The target is a resolvase/invertase-type recombinase catalytic domain-containing protein from Eubacteriales, possibly a single domain of it.

Target sequence: MEKIKQAWIYCAIDAPEDTHGRLKEQFKRLYDYAEQGEFETIGSSSDCGSRPLMDRPGFRHFIEVAKKGRANVMLVINRNPLSYSSMQLAQIQAMAESLNVEIWSPQEGRIF

Starting minibinder sequence: QYLEFTFDKNIKSELRVFMQVGGNIFELEIFKRGDKYVVIITDDDGQIEYEIVDDSDDDEIKIKIEIN

Predicted complex (target, then binder):
Amino acid sequence: MEKIKQAWIYCAIDAPEDTHGRLKEQFKRLYDYAEQGEFETIGSSSDCGSRPLMDRPGFRHFIEVAKKGRANVMLVINRNPLSYSSMQLAQIQAMAESLNVEIWSPQEGRIF
Amino acid sequence: QYLEFTFDKNIKSELRVFMQVGGNIFELEIFKRGDKYVVIITDDDGQIEYEIVDDSDDDEIKIKIEIN
Repeated sequence: MEKIKQAWIYCAIDAPEDTHGRLKEQFKRLYDYAEQGEFETIGSSSDCGSRPLMDRPGFRHFIEVAKKGRANVMLVINRNPLSYSSMQLAQIQAMAESLNVEIWSPQEGRIF
Repeated sequence: QYLEFTFDKNIKSELRVFMQVGGNIFELEIFKRGDKYVVIITDDDGQIEYEIVDDSDDDEIKIKIEIN
């Protein structure tokens, strides 16, 4: 028997400015994915630009929510919003494990 | 119907979130202007700005904004 996961939708683009379509498009696809799956969407955040992940306000907001135990899944469109670097992705996996958070995408299912 | 959102008072820069309520998607941009918080809500029809004065002792601010 599977439990409903409390999911946080995280959207990000590399461009320093969103033309207001790409982040919304990620959110919409992830919200629909969560509705079709066993996820309850409890919140979201998003970021623009190429800042390191831990310097991104939206990602840090997720971290604070996860530390309080309010979210146990992060949904991303793919790995790119997090990082293109295998080394950084391994660091993100370790962080997710320490926070008791799973990371999922529609295409891969559970990434971490 | 309402948009409800909670954030830490210690935001250092703009916080950007999306919410879906009643089949509509809203973008919220939250930032500090002076000693107030500004919430800009954007939907398909336009944009509305709210100012919030926080005088509580809590670490977080909870916002509840009526939408129609």

All structures and effects on binding described here were computed, not measured.

## Variant 1

Binder Met19, which only grazed target Phe27, was swapped to Phe. Judged against the starting design, the swap diminished predicted binding. The ring reached Phe27 no better, so the contacts did not explain the loss.

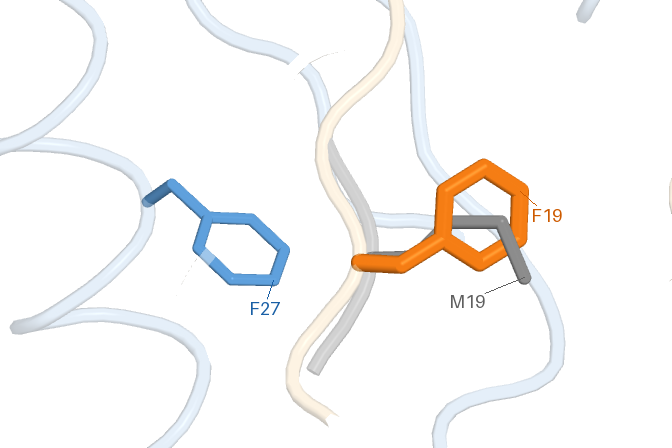
Met19 to Phe beside target Phe27, with the old side chain gray, the new one orange and target residues blue. Here and below, any dashes link polar atoms that lie close in one sampled model; only those that persist from model to model count as bonds in the text.

## Variant 2

Binder Leu15, which lay against target His61, became Tyr. This greatly weakened predicted affinity. The binder could no longer be placed reliably, perhaps because a long, rigid ring fitted poorly where leucine had sat.

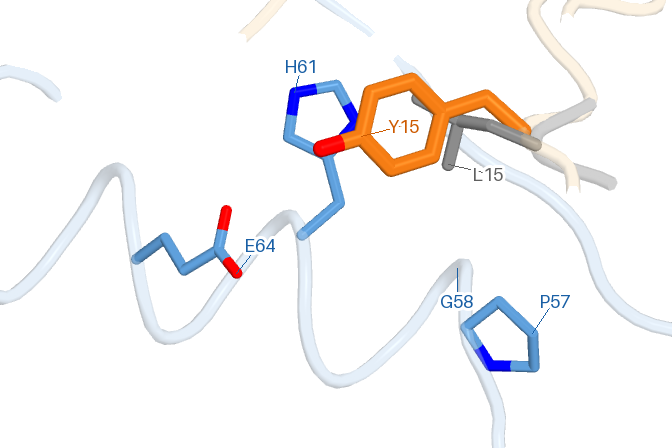
Leu15 to Tyr, with target Pro57, Gly58, His61 and Glu64.

## Variant 3

The swaps were Leu15 to His and Glu60 to Tyr. Leu15 had touched target His61, and Glu60 had formed salt bridges with target Lys68 and Arg70. Predicted binding went down sharply, and the binder's placement was uncertain. Either the polar ring at 15 or the lost charge at 60 could have been responsible.

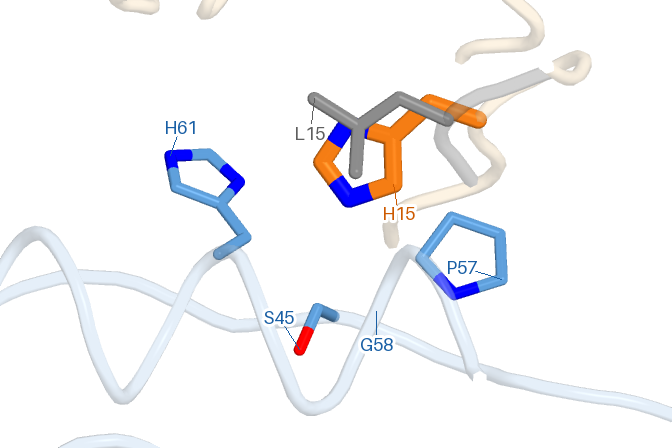
Leu15 to His, with target Ser45, Pro57, Gly58 and His61.

## Variant 4

This variant combined Leu15 to Trp, beside target His61, with Arg16 to Pro, where the binder's backbone had hydrogen-bonded to that of target Ser46. Against the starting design, predicted binding was greatly diminished. No dependable complex emerged. Proline lacks an amide hydrogen and disrupts strands, though tryptophan's bulk was an equally plausible cause.

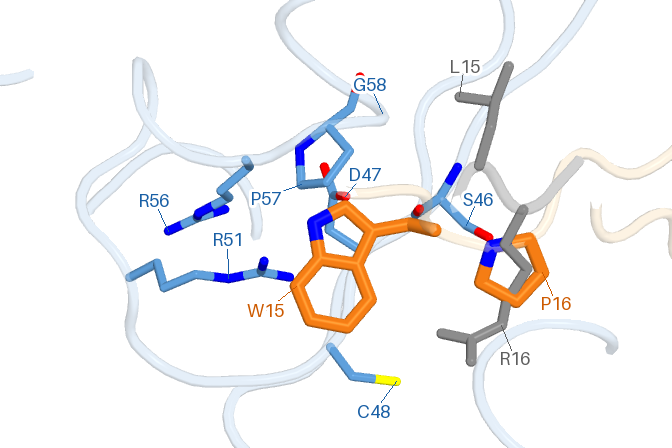
Arg16 to Pro and Leu15 to Trp, laid onto the earlier design's pose near target Ser46, Cys48, Arg51 and Pro57.

## Variant 5

Binder Phe5, which rested on target His61, became Ile. Predicted affinity improved, and the swap was carried forward. Ile5 had no consistent contact with the target, so the contacts did not explain the gain. A beta-branched residue may simply have suited the binder's first strand.

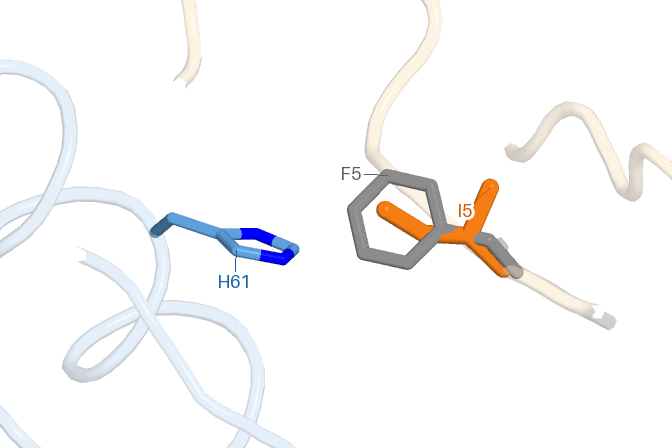
Phe5 to Ile, with target His61.

## Variant 6

The swaps were Phe7 to Asn and Phe18 to Met. Phe7 had brushed target His61, while Phe18 had nestled among target Leu23, Lys24, Phe27 and Ser46, with a backbone hydrogen bond to Ser44. Predicted binding fell steeply. Asn7 hydrogen-bonded to His61, and Met18 kept the old contacts except Ser46. Flexible methionine may have filled the site less well, but neither swap was tested alone.

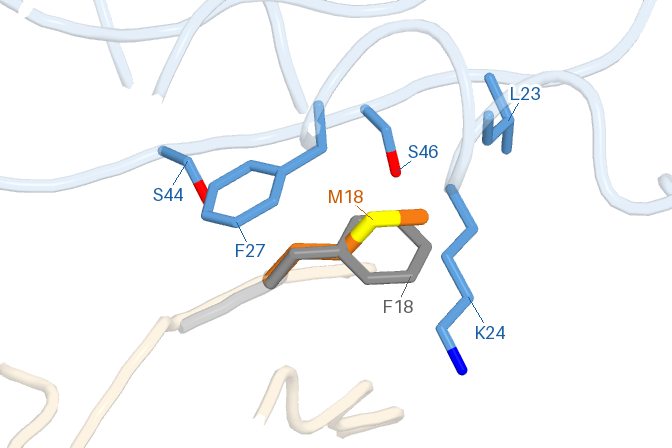
Phe18 to Met, with target Leu23, Lys24, Phe27, Ser44 and Ser46.

## Variant 7

Met19 to Phe, at the fringe of target Phe27, was tried in the design carrying Ile5. Judged against the best design so far, it greatly diminished predicted binding. Phe19 still hardly reached Phe27. Binder Arg16 traded packing against target Ser46 for a backbone hydrogen bond, which did little to explain so large a loss.

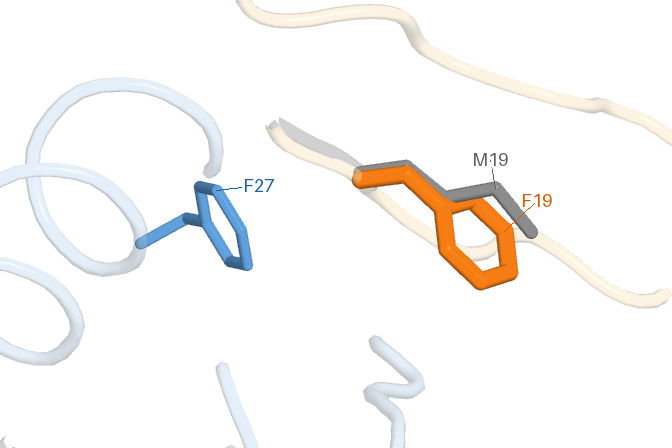
Met19 to Phe, with target Phe27.

## Variant 8

The swaps were Ser13 to Glu, Gln20 to Phe and Asp35 to Asn. Ser13 had grazed target Pro57, Gln20 had lain on target Phe27 and Tyr31, and Asp35 had made no lasting contact. Together they improved predicted affinity, and all were kept.

Glu13 formed a salt bridge with target Arg51 and, along with binder Leu15, pressed against Pro57. Phe20 set a ring against the same aromatic pair, while Asn35 stayed clear of the target. Charge pairing and aromatic packing were both plausible contributors, though neither was isolated.

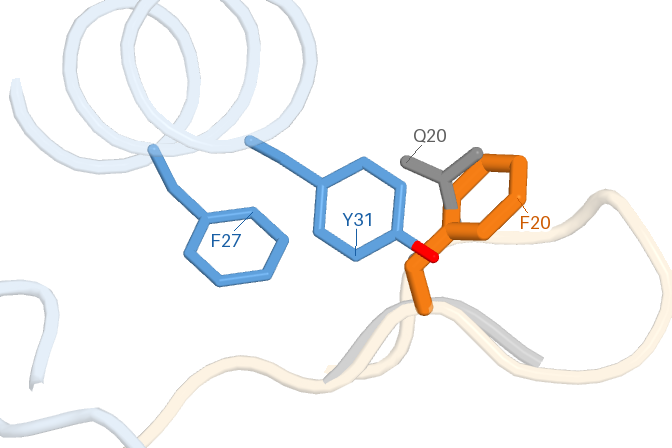
Gln20 to Phe, with target Phe27 and Tyr31.

## Variant 9

Asp8 to Asn, near the like charge of target Glu64, was paired with Met19 to Phe, at the edge of target Phe27. Predicted binding went down. Asn8 removed the apparent repulsion but scarcely met Glu64, and Phe19 remained peripheral. Any benefit from neutralizing Asp8 could have been masked by Phe19, already unfavorable alone.

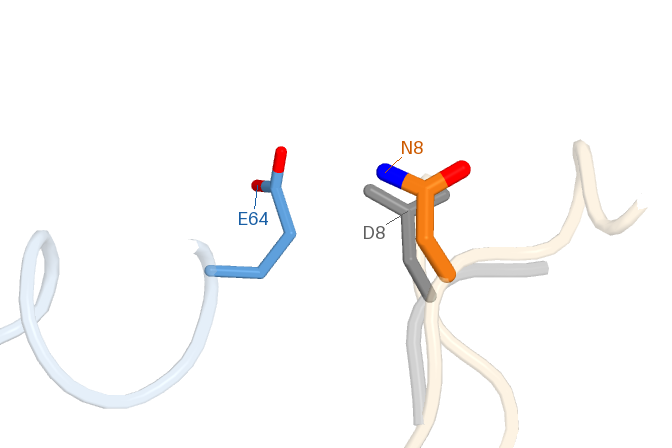
Asp8 to Asn, with target Glu64.

## Variant 10

The swaps were Val17 to Gln, Ile25 to Trp and Glu60 to Trp. On the target, Val17 had touched Ser44 and Ser45, Ile25 had covered Lys24, Phe27 and Lys28, and Glu60 had paired with Lys68 and Arg70. Relative to the best design so far, predicted binding was much diminished.

Gln17 hydrogen-bonded to the Ser44 backbone and Trp25 kept the same neighbors, but binder Phe20 lost Phe27. Trp60 lay against target Ile42, Val65 and Arg70 without salt bridges. Crowding and lost charge pairing may both have contributed.

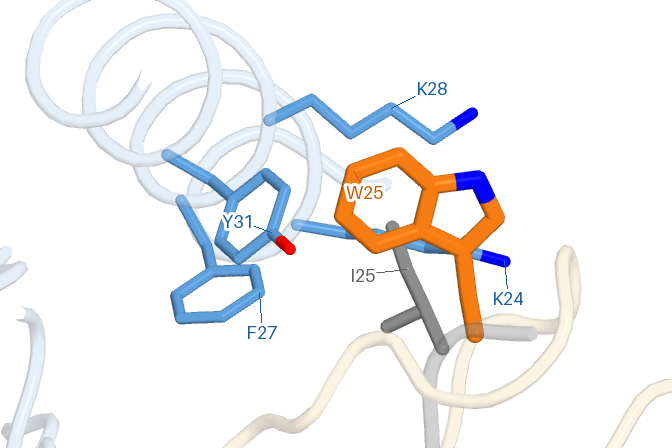
Ile25 to Trp, with target Lys24, Phe27, Lys28 and Tyr31.

## Variant 11

This variant combined Val17 to Ala, against target Ser44 and Ser45, with Lys62 to Thr, which had no regular target partner. Predicted affinity improved, and both swaps were retained.

Ala17 only skimmed the serines, and Thr62 stayed out of contact. Target His61 left binder Leu15 and met Ile5, Phe7 and the backbone of Thr6. A smaller residue at 17 may have let the first strand settle closer, although Thr62 could also have helped.

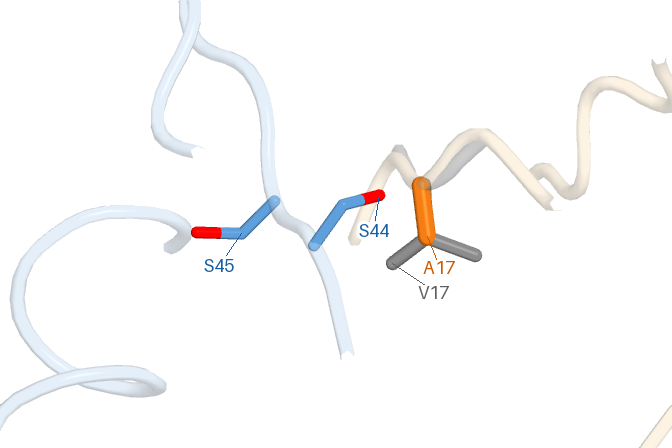
Val17 to Ala, with target Ser44 and Ser45.

## Variant 12

Binder Glu60, salt-bridged to target Lys68 and Arg70, was swapped alone to Trp. Predicted binding dropped sharply. Trp60 lay against target His61, Glu64, Val65 and Lys68, but the salt bridges vanished and binder residues 5 to 7 lost His61. The extra hydrophobic surface apparently could not replace an acid facing this basic patch.

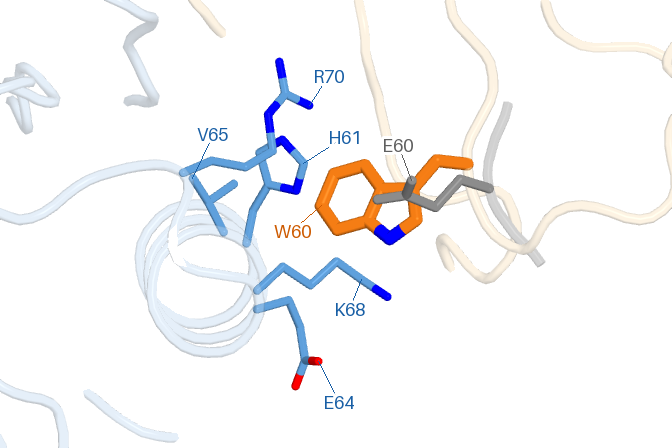
Glu60 to Trp, with target His61, Glu64, Val65, Lys68 and Arg70.

## Variant 13

The swaps were Asp8 to Asn, Met19 to Phe and Ile63 to Val. Asp8 now had a salt bridge with target Lys68 and a backbone hydrogen bond to Glu64; Met19 grazed target Phe27, and Ile63 had no steady partner. Compared with the best design so far, predicted binding was diminished. Asn8 lost both bonds, while the other positions gained nothing. The lost bonds may have mattered, but Phe19 again confounded the comparison.

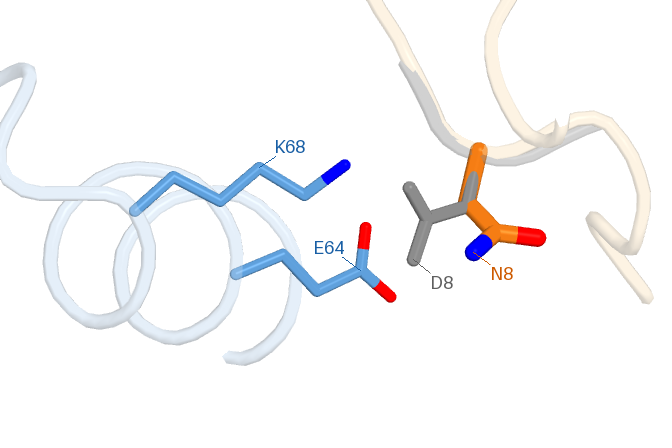
Asp8 to Asn, with target Glu64 and Lys68.

## Variant 14

Asp8 to Asn, beside target Glu64 and Lys68, was joined by Phe18 to Val, among target Leu23, Lys24 and Phe27. Predicted affinity weakened greatly. Asn8 lost its contacts, Val18 kept the backbone bond to target Ser44 but fell short of Lys24, and binder Ile25 lost Phe27. Valine probably underfilled the site, though Asn8 may have shared the cost.

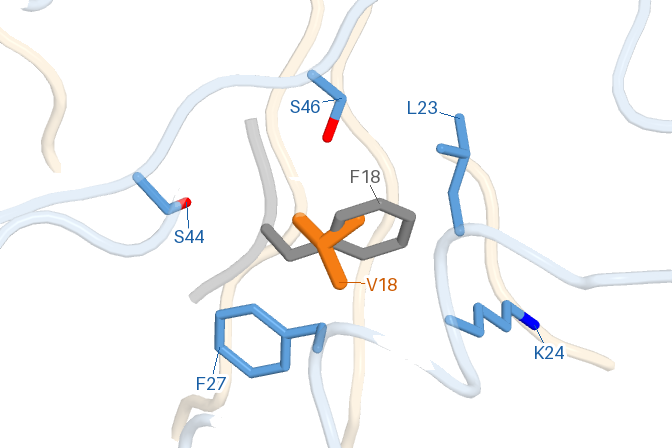
Phe18 to Val, with target Leu23, Lys24, Phe27, Ser44 and Ser46.

## Variant 15

The swaps were Leu15 to Tyr, Phe18 to His and Phe20 to Ile. On the target, Leu15 had touched Pro57, Phe18 had met Leu23, Lys24 and Phe27, and Phe20 had covered Phe27 and Tyr31. Predicted binding went far down.

Tyr15 hydrogen-bonded to target Ser44 and His61, His18 added a bond to Ser46, and Ile20 kept the aromatic neighbors. Binder residues 5 to 7 lost His61, however. The new polar bonds seemingly did not make up for poorer packing.

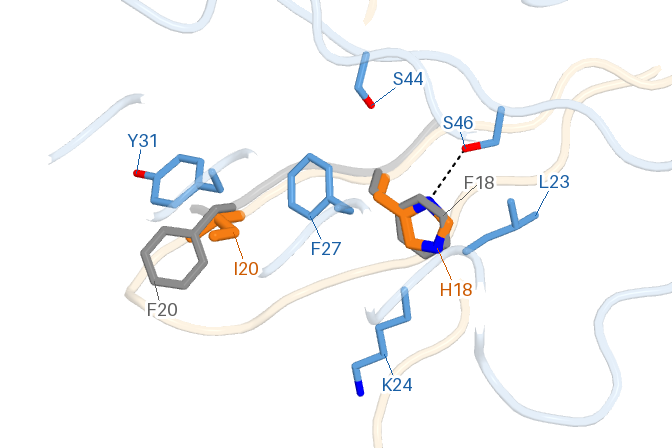
Phe18 to His and Phe20 to Ile, with target Leu23, Lys24, Phe27, Tyr31, Ser44 and Ser46.

## Variant 16

Met19 to Phe, bordering target Phe27, came with Val53 to Pro, in a loop without stable target contact. Judged against the best design so far, the pair greatly diminished predicted binding. Neither gained contacts, while binder Ile5 and Phe7 lost target His61, and Asp8 lost its salt bridge to Lys68. These distant effects suggested a change in the binder's shape or seating.

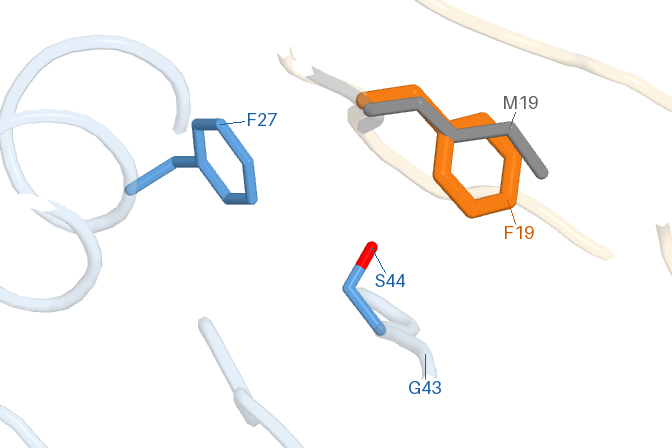
Met19 to Phe, with target Phe27, Gly43 and Ser44.

## Variant 17

The swaps were Glu13 to Ala, Phe18 to Tyr and Glu60 to Gly. The glutamates had paired with target Arg51, Lys68 and Arg70, and Phe18 had sat among Leu23, Lys24 and Phe27. Predicted affinity was far weaker, and the binder's position could not be trusted. Removing the acids or adding a hydroxyl to a largely nonpolar site could each have accounted for this.

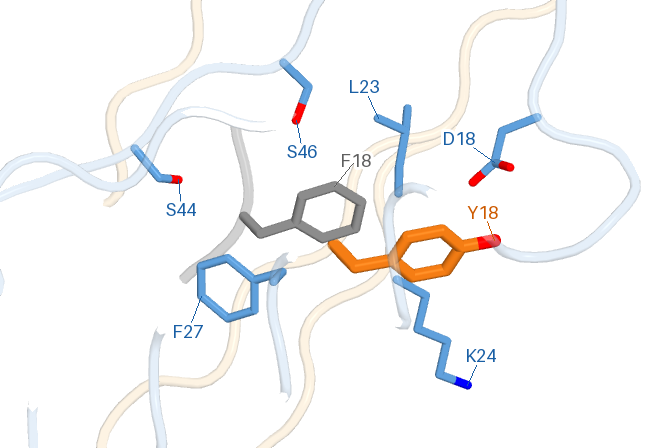
Phe18 to Tyr, with target Asp18, Leu23, Lys24, Phe27, Ser44 and Ser46.

## Variant 18

The swaps were Leu15 to Lys, Phe20 to Leu and Asp44 to Ala. Leu15 had rested on target Pro57, Phe20 had covered Phe27 and Tyr31, and binder Asp44 had formed a salt bridge with target Lys24. Predicted binding fell heavily. Leu20 kept its neighbors, but Lys15 and Ala44 disengaged, and binder residues 5 to 7 lost target His61. Lost packing and lost charge pairing probably both counted.

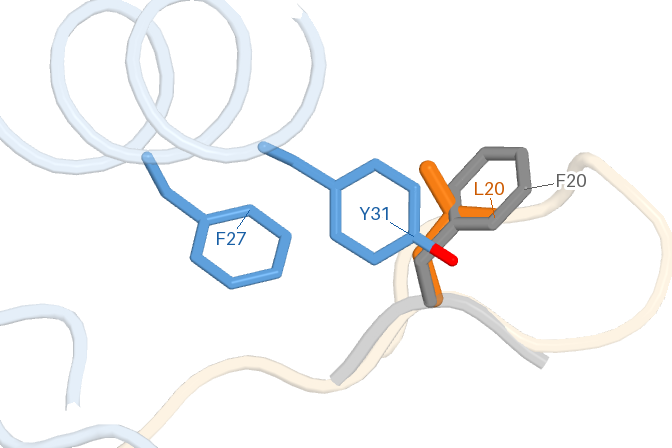
Phe20 to Leu, with target Phe27 and Tyr31.

## Variant 19

Binder Ile67, in a loop away from the target, became Val. Against the best design so far, predicted binding was essentially unchanged, and the swap was not kept. Val67 also stayed off the interface, which probably explained the tolerance.

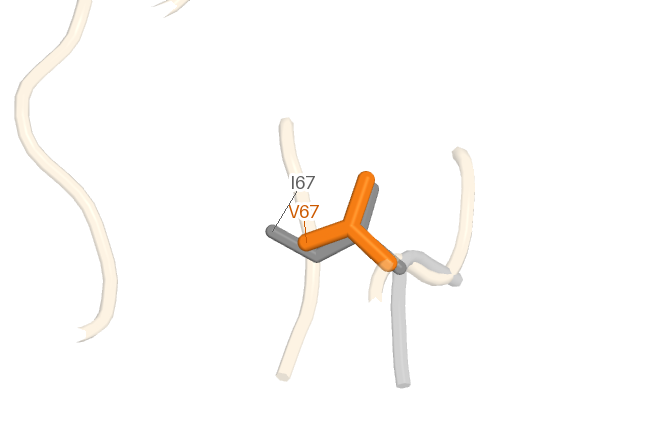
Ile67 to Val, with no target residue near enough to draw.

## The overall best design

Variant 11 was the overall best, with a confidently modelled interface and far better predicted binding than the start. It carried Phe5 to Ile, Ser13 to Glu, Val17 to Ala, Gln20 to Phe, Asp35 to Asn and Lys62 to Thr.

Final sequence: QYLEITFDKNIKEELRAFMFVGGNIFELEIFKRGNKYVVIITDDDGQIEYEIVDDSDDDEITIKIEIN

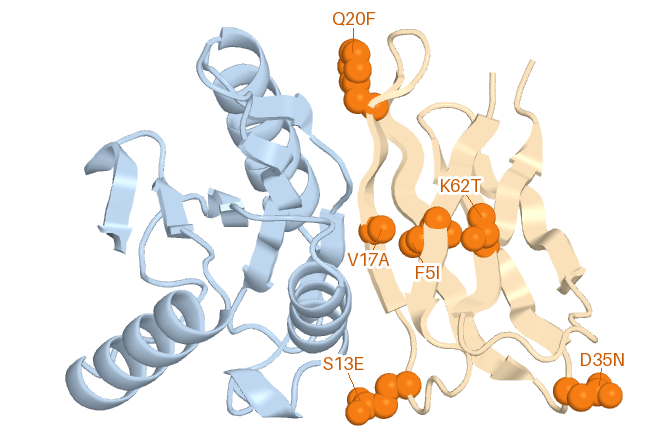
The final complex, with the target pale blue, the binder pale orange and side chains that differ from the start as orange spheres.

## What the target wants

The predictions favored a binder strand held to target Ser44 and Ser46 by backbone hydrogen bonds from Phe18 and Arg16, with a small residue at 17. Binder Phe18, Phe20 and Ile25 supplied nonpolar cover for the target helix bearing Leu23, Lys24, Phe27, Lys28 and Tyr31. Leu15 rested on target Pro57, and Ile5, Thr6 and Phe7 gathered around His61.

Acids were favored opposite the target's basic residues: Glu13 at Arg51, Asp44 at Lys24, Asp8 at Lys68, and Glu60 at Lys68 and Arg70. Only Glu60 was tested alone.

The clearest swaps to avoid were Leu15 to Tyr, Met19 to Phe and Glu60 to Trp, each of which lowered predicted binding by itself. Every variant replacing Leu15, Phe18 or Phe20, or introducing proline, also fared much worse, though nearly all carried several swaps. Added bulk or hydrogen bonds did not rescue predicted binding when existing packing and salt bridges were lost.